A binder for this site on the Spirochaetales RNA polymerase sigma-E factor faces a mixed surface: apolar side chains from several helices lie beside acidic and basic ones, and covering the former must not leave the latter buried without partners. Every structure and binding outcome below is computed, not measured.

Target sequence: MTPGSDDEDQLLVTQILSGEKELFRFLVQRHERAVYGMGMSFLRNSEDAADFTQEVFLKTFRSLSRFQGGARFSTWLYRIAYNTAVNGVQRRKEYASLAEEERLVDPETPDRELIRSAAIEAVREAIGDLPERYRICVDLFFFYDRSYQEIEAITGFPVNTIKSHVFRAKKLLREKLEDIADGGIE

Starting binder sequence: MSRRSRRRRERINAMTRQEHKNLLLTWFIIYWMKMVERQGGVVTPDAMRELIFGIRFANMLYPAGGD

Here is the predicted structure of the unmutated complex.
Amino acid sequence: MTPGSDDEDQLLVTQILSGEKELFRFLVQRHERAVYGMGMSFLRNSEDAADFTQEVFLKTFRSLSRFQGGARFSTWLYRIAYNTAVNGVQRRKEYASLAEEERLVDPETPDRELIRSAAIEAVREAIGDLPERYRICVDLFFFYDRSYQEIEAITGFPVNTIKSHVFRAKKLLREKLEDIADGGIE
Amino acid sequence: MSRRSRRRRERINAMTRQEHKNLLLTWFIIYWMKMVERQGGVVTPDAMRELIFGIRFANMLYPAGGD
């Protein structure tokens, strides 16, 4: 049985479960940026994404003994993150009429993006305009390097649905970006 | 839609997949070079990550074997 592609994750989990609980901070350090990025994709708010990240790792710590090692630790973690994000979005929708309107515009860029090209900005905008169901599949497939079977384990979408979502997302992205790229050379 | 916009759309529609990929890669490279020039011509690790992102993204949109 092969753990995920990251042997250090597997070693850390084993040590933490044997009693070295303080080592969990290294699992957080290794994965928190990826979890935060998922939070930003769903919630579009830096404070909410930070709270989401803390919630995901708390849940991960509490359920760590349930990790079976048949999948990569990061895939198991992303399942917890995805479920947390979906529940969080649903709760916000249920209470939206009771609270002030939330802005859907992302108020800040990722903190590690000091300088970037106009072409990359256009790509990020195009991805952000995708329907959420397509965007999550593209994110997991392209940015998180998950196989379709891993995406199924994370999201619960059947593999054929995931393939269709990625295909349709690529078509939308091609259509938007080919006009921009041609016009950008003029 | 203007006459210029219609002619451009017709050119895009006539292009092969490889020509679309080359257009997108050229676009990424031009703007990547402009970014590097603004930073004094030094290719930093962050600039390399931006270039790799653009190449990986183009390969995702236009894979060698098709969709």

The binder has 67 residues in three helices and their loops. All mutations are in the binder, and all residues numbered above 100 are the target's. Each round modifies the running best, initially the starting design.

## Round 1

The mutations are p.Ile12Val and p.Arg56Trp. Ile12 in helix 1 touches target Asp182. Arg56 in helix 3 rests on Phe142, hydrogen-bonds to its backbone and forms a salt bridge with Asp145. After these mutations, the binder is predicted to bind far more loosely. No reliable pose emerges, so the loss of arginine's polar contacts is only a possible cause.

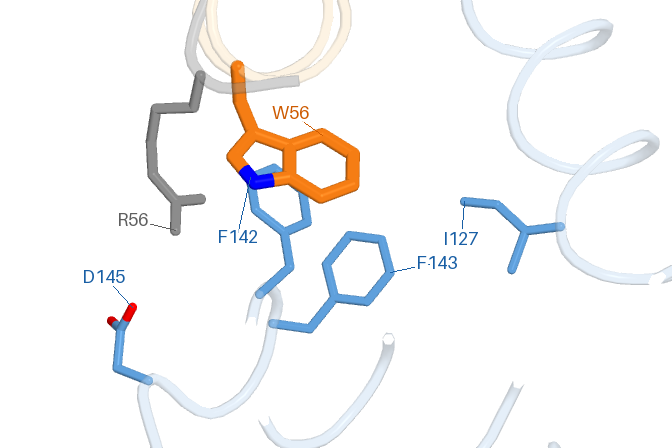
Binder p.Arg56Trp, overlaid on the starting pose, with the old side chain gray, the new one orange and target residues, including Phe142 and Asp145, blue. Throughout, dashed lines are the polar contacts of just the one model drawn; only those that persist from model to model count as bonds in the text.

## Round 2

Helix 3 receives p.Phe53Tyr and p.Leu61Tyr. Phe53 contacts Ile120, Val123 and Phe143, while Leu61 meets Lys170, Leu173 and Arg174. With both included, the binder is expected to underperform the running best by a wide margin. It cannot be placed confidently, perhaps because these sites poorly accommodate an added hydroxyl or ring.

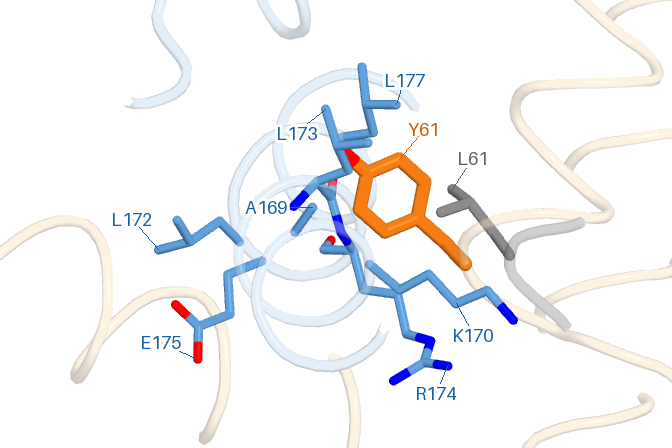
Binder p.Leu61Tyr, overlaid on the starting pose, near target Lys170, Leu173 and Arg174.

## Round 3

Here p.Arg8Val in helix 1 accompanies p.Arg56Asn, replacing the salt-bridge partners of Asp182 and Asp145, respectively. The predicted outcome is a loss of affinity. Val8 still touches Asp182, and Asn56 only grazes Phe142. Neither is charged, so the missing ion pairs plausibly contribute.

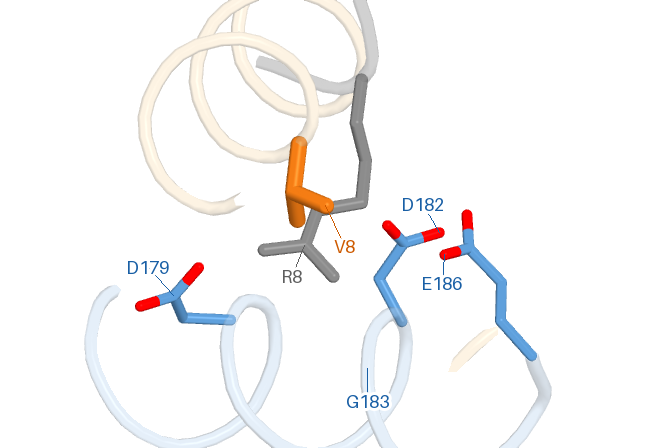
Binder p.Arg8Val near target Asp179 and Asp182.

## Round 4

The pair p.Ile12Met and p.Arg56Ile alters the contact with Asp182 and those with Phe142 and Asp145. According to the prediction, this variant binds worse than the running best. Met12 disengages, Ile56 lies against Phe142 and Phe143, and the pose shifts. Binder Glu50 gains a salt bridge to Arg124, apparently too little to offset losing both bridges to Asp182 and a hydrogen bond to Glu178.

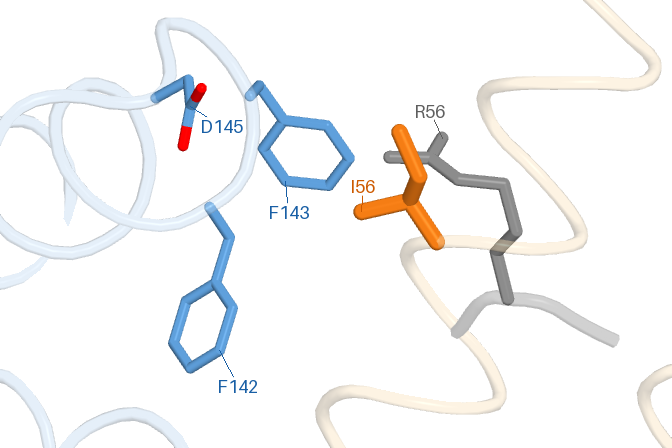
Binder p.Arg56Ile near target Phe142, Phe143 and Asp145.

## Round 5

This round combines p.Leu23Phe and p.Phe57Leu. Leu23 in helix 2 touches Ala181, Asp182 and Ile185; Phe57 in helix 3 sits among Val123, Ile127, Phe142, Leu173 and Leu177. The variant's modelled binding falls far below that of the running best. Its placement is uncertain, but leucine may underfill the pocket, or Phe23 may crowd its neighbors.

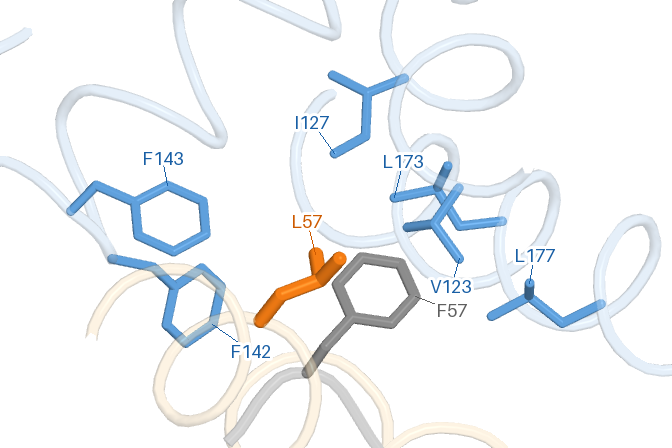
Binder p.Phe57Leu near target Val123, Ile127 and Phe142.

## Round 6

Now p.His20Asn in helix 2 joins p.Arg56Trp. His20 hydrogen-bonds to Glu178, and Arg56 engages Phe142 and Asp145. The variant is expected to show much weaker binding than the running best. No dependable complex results, as in round 1, which casts suspicion on the shared tryptophan without isolating it.

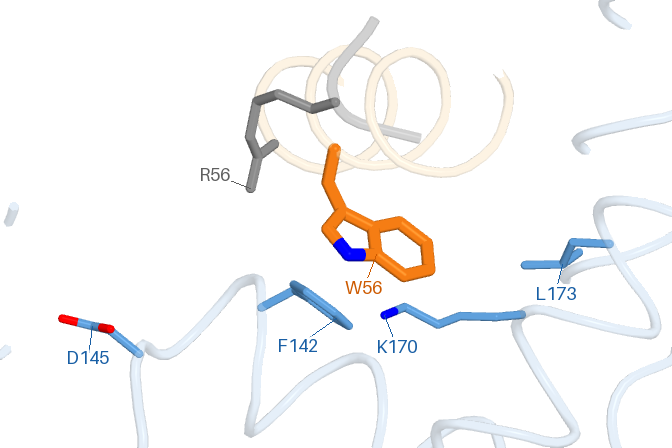
Binder p.Arg56Trp near target Phe142, Asp145 and Lys170.

## Round 7

Helix 2 receives p.Arg17Pro and p.Leu24Val. Arg17 lies near the like-charged Arg174, and Leu24 just brushes Ala181. After these mutations, the binder is predicted to bind about as before, and neither is kept. Val24 and Leu23 gain contact with Glu178, while Leu23 leaves Ile185 and binder Asp67 leaves Phe167 and Arg174. Gains and losses may cancel.

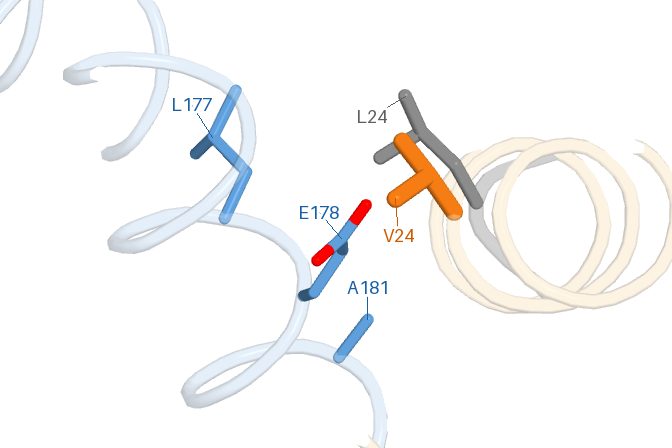
Binder p.Leu24Val near target Leu177, Glu178 and Ala181.

## Round 8

The mutations are p.Ile12Val and p.Tyr62Phe. Ile12 touches Asp182, and Tyr62, in the loop after helix 3, leans on Arg174. With both included, the binder is predicted to trail the running best by far. Only a methyl and a hydroxyl are removed, and without a trustworthy pose the effect remains unexplained.

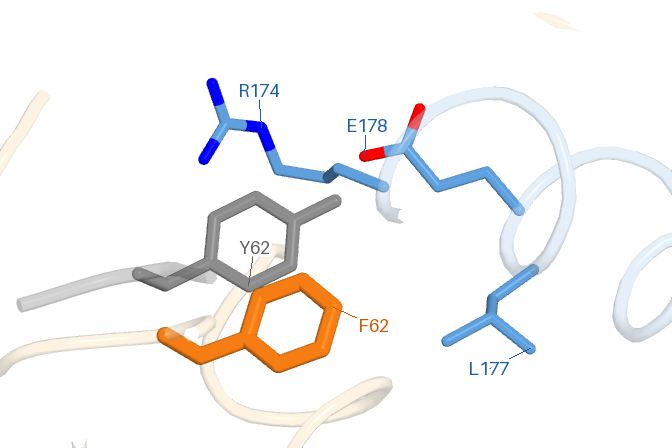
Binder p.Tyr62Phe near target Arg174, Leu177 and Glu178.

## Round 9

This round pairs p.Gln39Ser with p.Asp67Glu. Gln39 in helix 2 touches Ile115; the terminal Asp67 contacts Phe167 and forms a salt bridge with Arg174. The predicted outcome is essentially unchanged affinity, and the running best stands. Ser39 makes no lasting contact and Glu67 only skims Lys170, suggesting that these peripheral interactions contribute little.

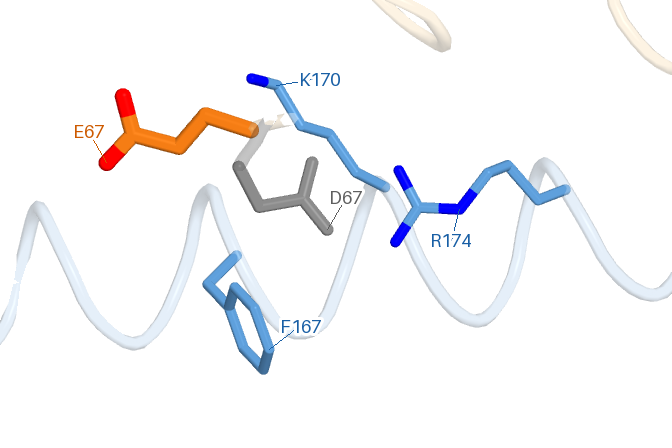
Binder p.Asp67Glu near target Phe167, Lys170 and Arg174.

## Round 10

Here p.Gln39Asn and p.Arg56Ser shorten the side chain touching Ile115 and the one engaging Phe142 and Asp145. According to the prediction, the variant binds worse than the running best. Asn39 loses contact, and Ser56 retains only packing against Phe142. Since round 9 tolerates losing the Ile115 contact, position 56 is the likelier cause.

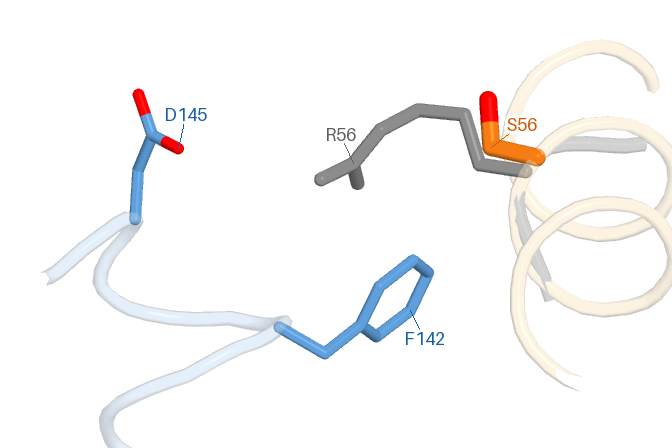
Binder p.Arg56Ser near target Phe142 and Asp145.

## Round 11

Two leucines change through p.Leu23Pro and p.Leu61Phe. The first contacts Ala181, Asp182 and Ile185, the second Lys170, Leu173 and Arg174. The variant's computed binding greatly underperforms the running best. No convincing pose is found; proline may disrupt helix 2, and position 61 may lack room for a ring, consistent with round 2.

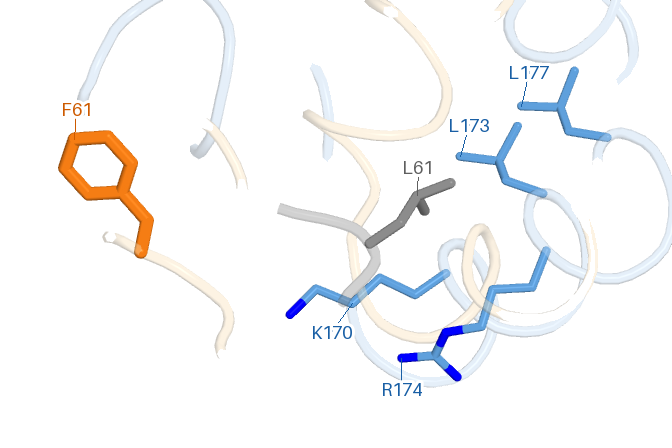
Binder p.Leu61Phe, overlaid on the starting pose, near target Lys170, Leu173 and Arg174.

## Round 12

The mutations are p.Trp27Leu and p.Arg56Met. Trp27 in helix 2 spans Ala119, Ala122, Leu177, Ile180, Ala181 and Gly184, while Arg56 engages Phe142 and Asp145. The variant is expected to bind far more weakly than the running best. Its contacts are unresolved, but leucine probably cannot cover the indole's broad footprint, and methionine lacks arginine's charge.

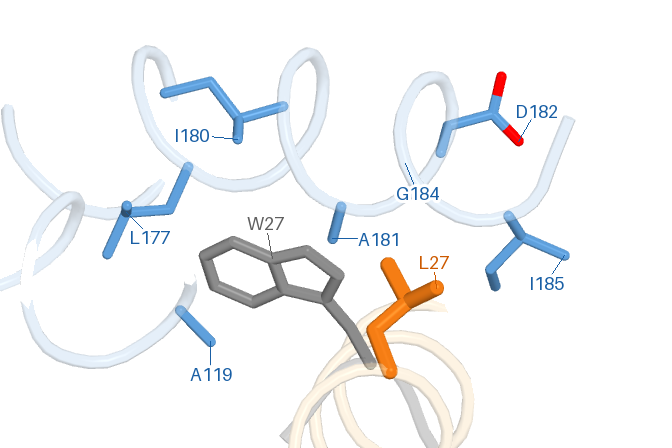
Binder p.Trp27Leu, overlaid on the starting pose, near target Ala119, Ile180 and Ala181.

## Round 13

Next come p.Ile30Leu and p.Phe57Glu. Ile30 in helix 2 scarcely reaches Ile185, whereas Phe57 occupies the apolar pocket around Val123 and Phe142. After these mutations, predicted binding is far looser. No reliable pose is obtained, plausibly because burying a carboxylate among hydrocarbons is costly.

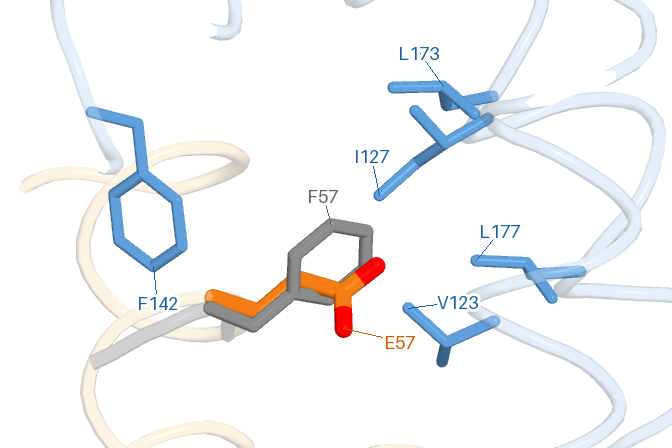
Binder p.Phe57Glu, overlaid on the starting pose, near target Val123, Phe142 and Leu173.

## Round 14

Helix 2 receives p.Leu24Val and p.Tyr31Gln. Leu24 grazes Ala181, and Tyr31 covers Ala118 and Ala119. With both included, the binder is predicted to outbind the running best, and both are carried forward. Val24 reaches Leu177 and Glu178, Gln31 keeps both alanine contacts, and binder Glu50 gains a hydrogen bond to Ser117, although Arg56 loses its bond to Phe142. Glutamine may suit this edge better than a large ring, but round 7 gives valine a different partner, so neither mutation is isolated.

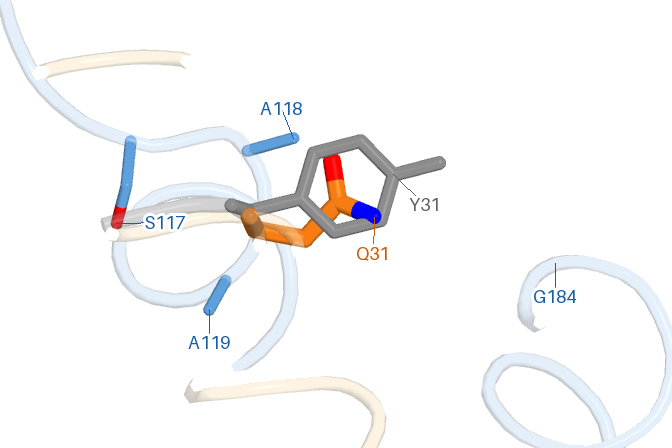
Binder p.Tyr31Gln near target Ser117, Ala118 and Ala119.

## Round 15

The mutations are p.Arg11Tyr and p.Arg17Glu. Arg11 in helix 1 forms a salt bridge with Asp182, and Arg17 sits near Arg174. The predicted outcome is a large loss of affinity. Glu17 pairs with Arg174, but Tyr11 holds no steady contact, Arg8 loses a hydrogen bond to the Asp179 backbone, and Asp67 leaves Phe167. Weaker anchoring of helix 1 may outweigh the new ion pair.

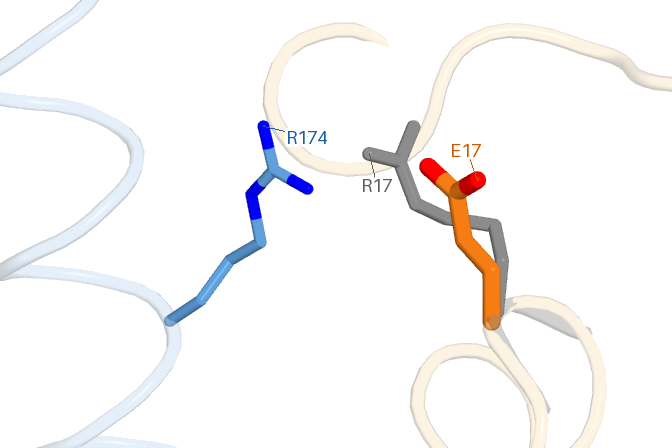
Binder p.Arg17Glu near target Arg174.

## Round 16

Helix 3 receives p.Gly54Leu and p.Met60Phe. Gly54 makes no consistent contact, while Met60 touches Phe142 and Lys170. According to the prediction, the variant binds better than the running best, which it replaces. Leu54 meets Ala119 and Ile120, and Phe60 adds Val138, Phe141 and Val166 to methionine's contacts. Both probably bury more apolar surface, and replacing glycine may also stabilize the helix.

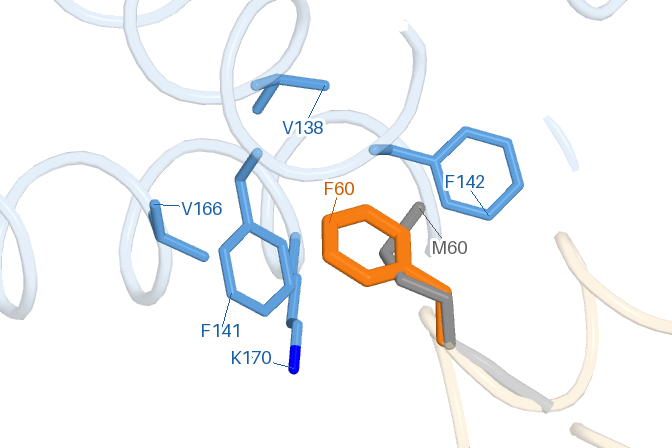
Binder p.Met60Phe near target Val138, Phe141, Phe142 and Val166.

## Round 17

Adjacent residues change through p.Leu61Gln and p.Tyr62Met. Leu61 contacts Lys170, Leu173 and Arg174; Tyr62 touches Arg174 and now hydrogen-bonds to Glu178. The variant's modelled binding falls far short of the running best. The pose is indeterminate, but glutamine may be too polar to replace leucine, and methionine lacks tyrosine's hydroxyl.

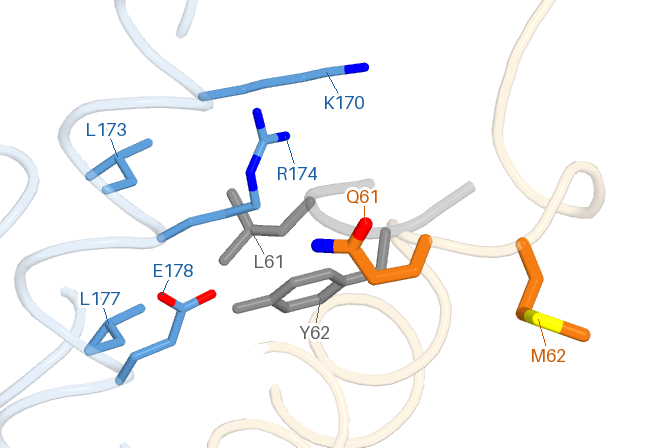
Binder p.Leu61Gln and p.Tyr62Met, overlaid on the earlier pose, near target Leu173, Arg174 and Glu178.

## Round 18

Helix 2 receives p.Phe28Trp and p.Gln31Val. Phe28 touches Ala119 and Val123, and Gln31 touches Ala118 and Ala119. The variant is expected to show weaker binding than the running best. Trp28 adds Leu177 and Val31 adds Ser117, but Val24 loses Leu177, and Ile12 and Leu23 lose Glu178. The larger ring may displace neighboring contacts, though valine could also contribute.

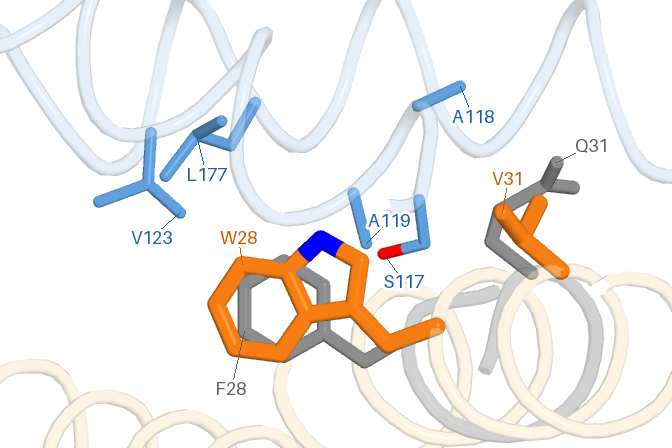
Binder p.Phe28Trp and p.Gln31Val near target Ser117, Ala119, Val123 and Leu177.

## Overall design and target preferences

The overall best is the round 16 design, carrying p.Leu24Val, p.Tyr31Gln, p.Gly54Leu and p.Met60Phe. It is predicted to bind far better than the start, with a confidently modelled interface.

Final binder sequence: MSRRSRRRRERINAMTRQEHKNLVLTWFIIQWMKMVERQGGVVTPDAMRELIFLIRFANFLYPAGGD

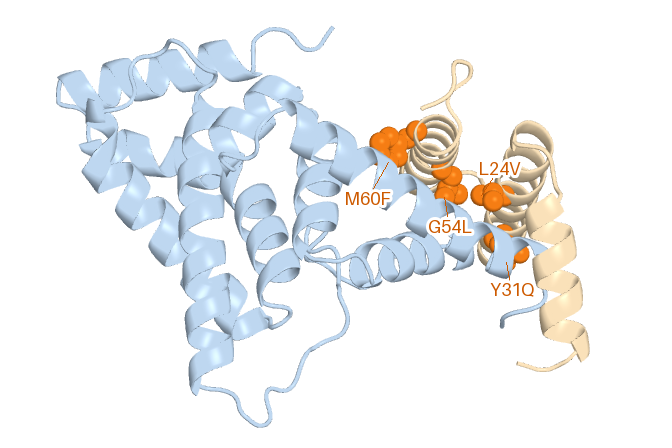
The final complex, with the target pale blue, the binder pale orange and side chains differing from the start as orange spheres.

The predictions favor a broad apolar face on binder helices 2 and 3. Trp27 spans Ala119 to Ala181, Phe28, Phe53 and Phe57 surround Val123, and Leu61 lies against Leu173. Leu54 and Phe60 together extend this face, while the smaller Val24 and polar Gln31 are favored as a pair.

At the rim, they favor Arg8 and Arg11 opposite Asp182, and hydrogen-bonding His20 and Tyr62 beside Glu178. Arginine also appears preferable at position 56, although its polar contacts are absent from the final model, leaving the reason uncertain. Positions 39 and 67 seem more permissive.

The predictions disfavor variants that shrink the aromatics at 27 or 57, enlarge the one at 28, add polarity at 53, 57 or 61, place a ring at 61, or put proline or phenylalanine at 23. Because all mutations come in pairs, each single-position preference remains an inference.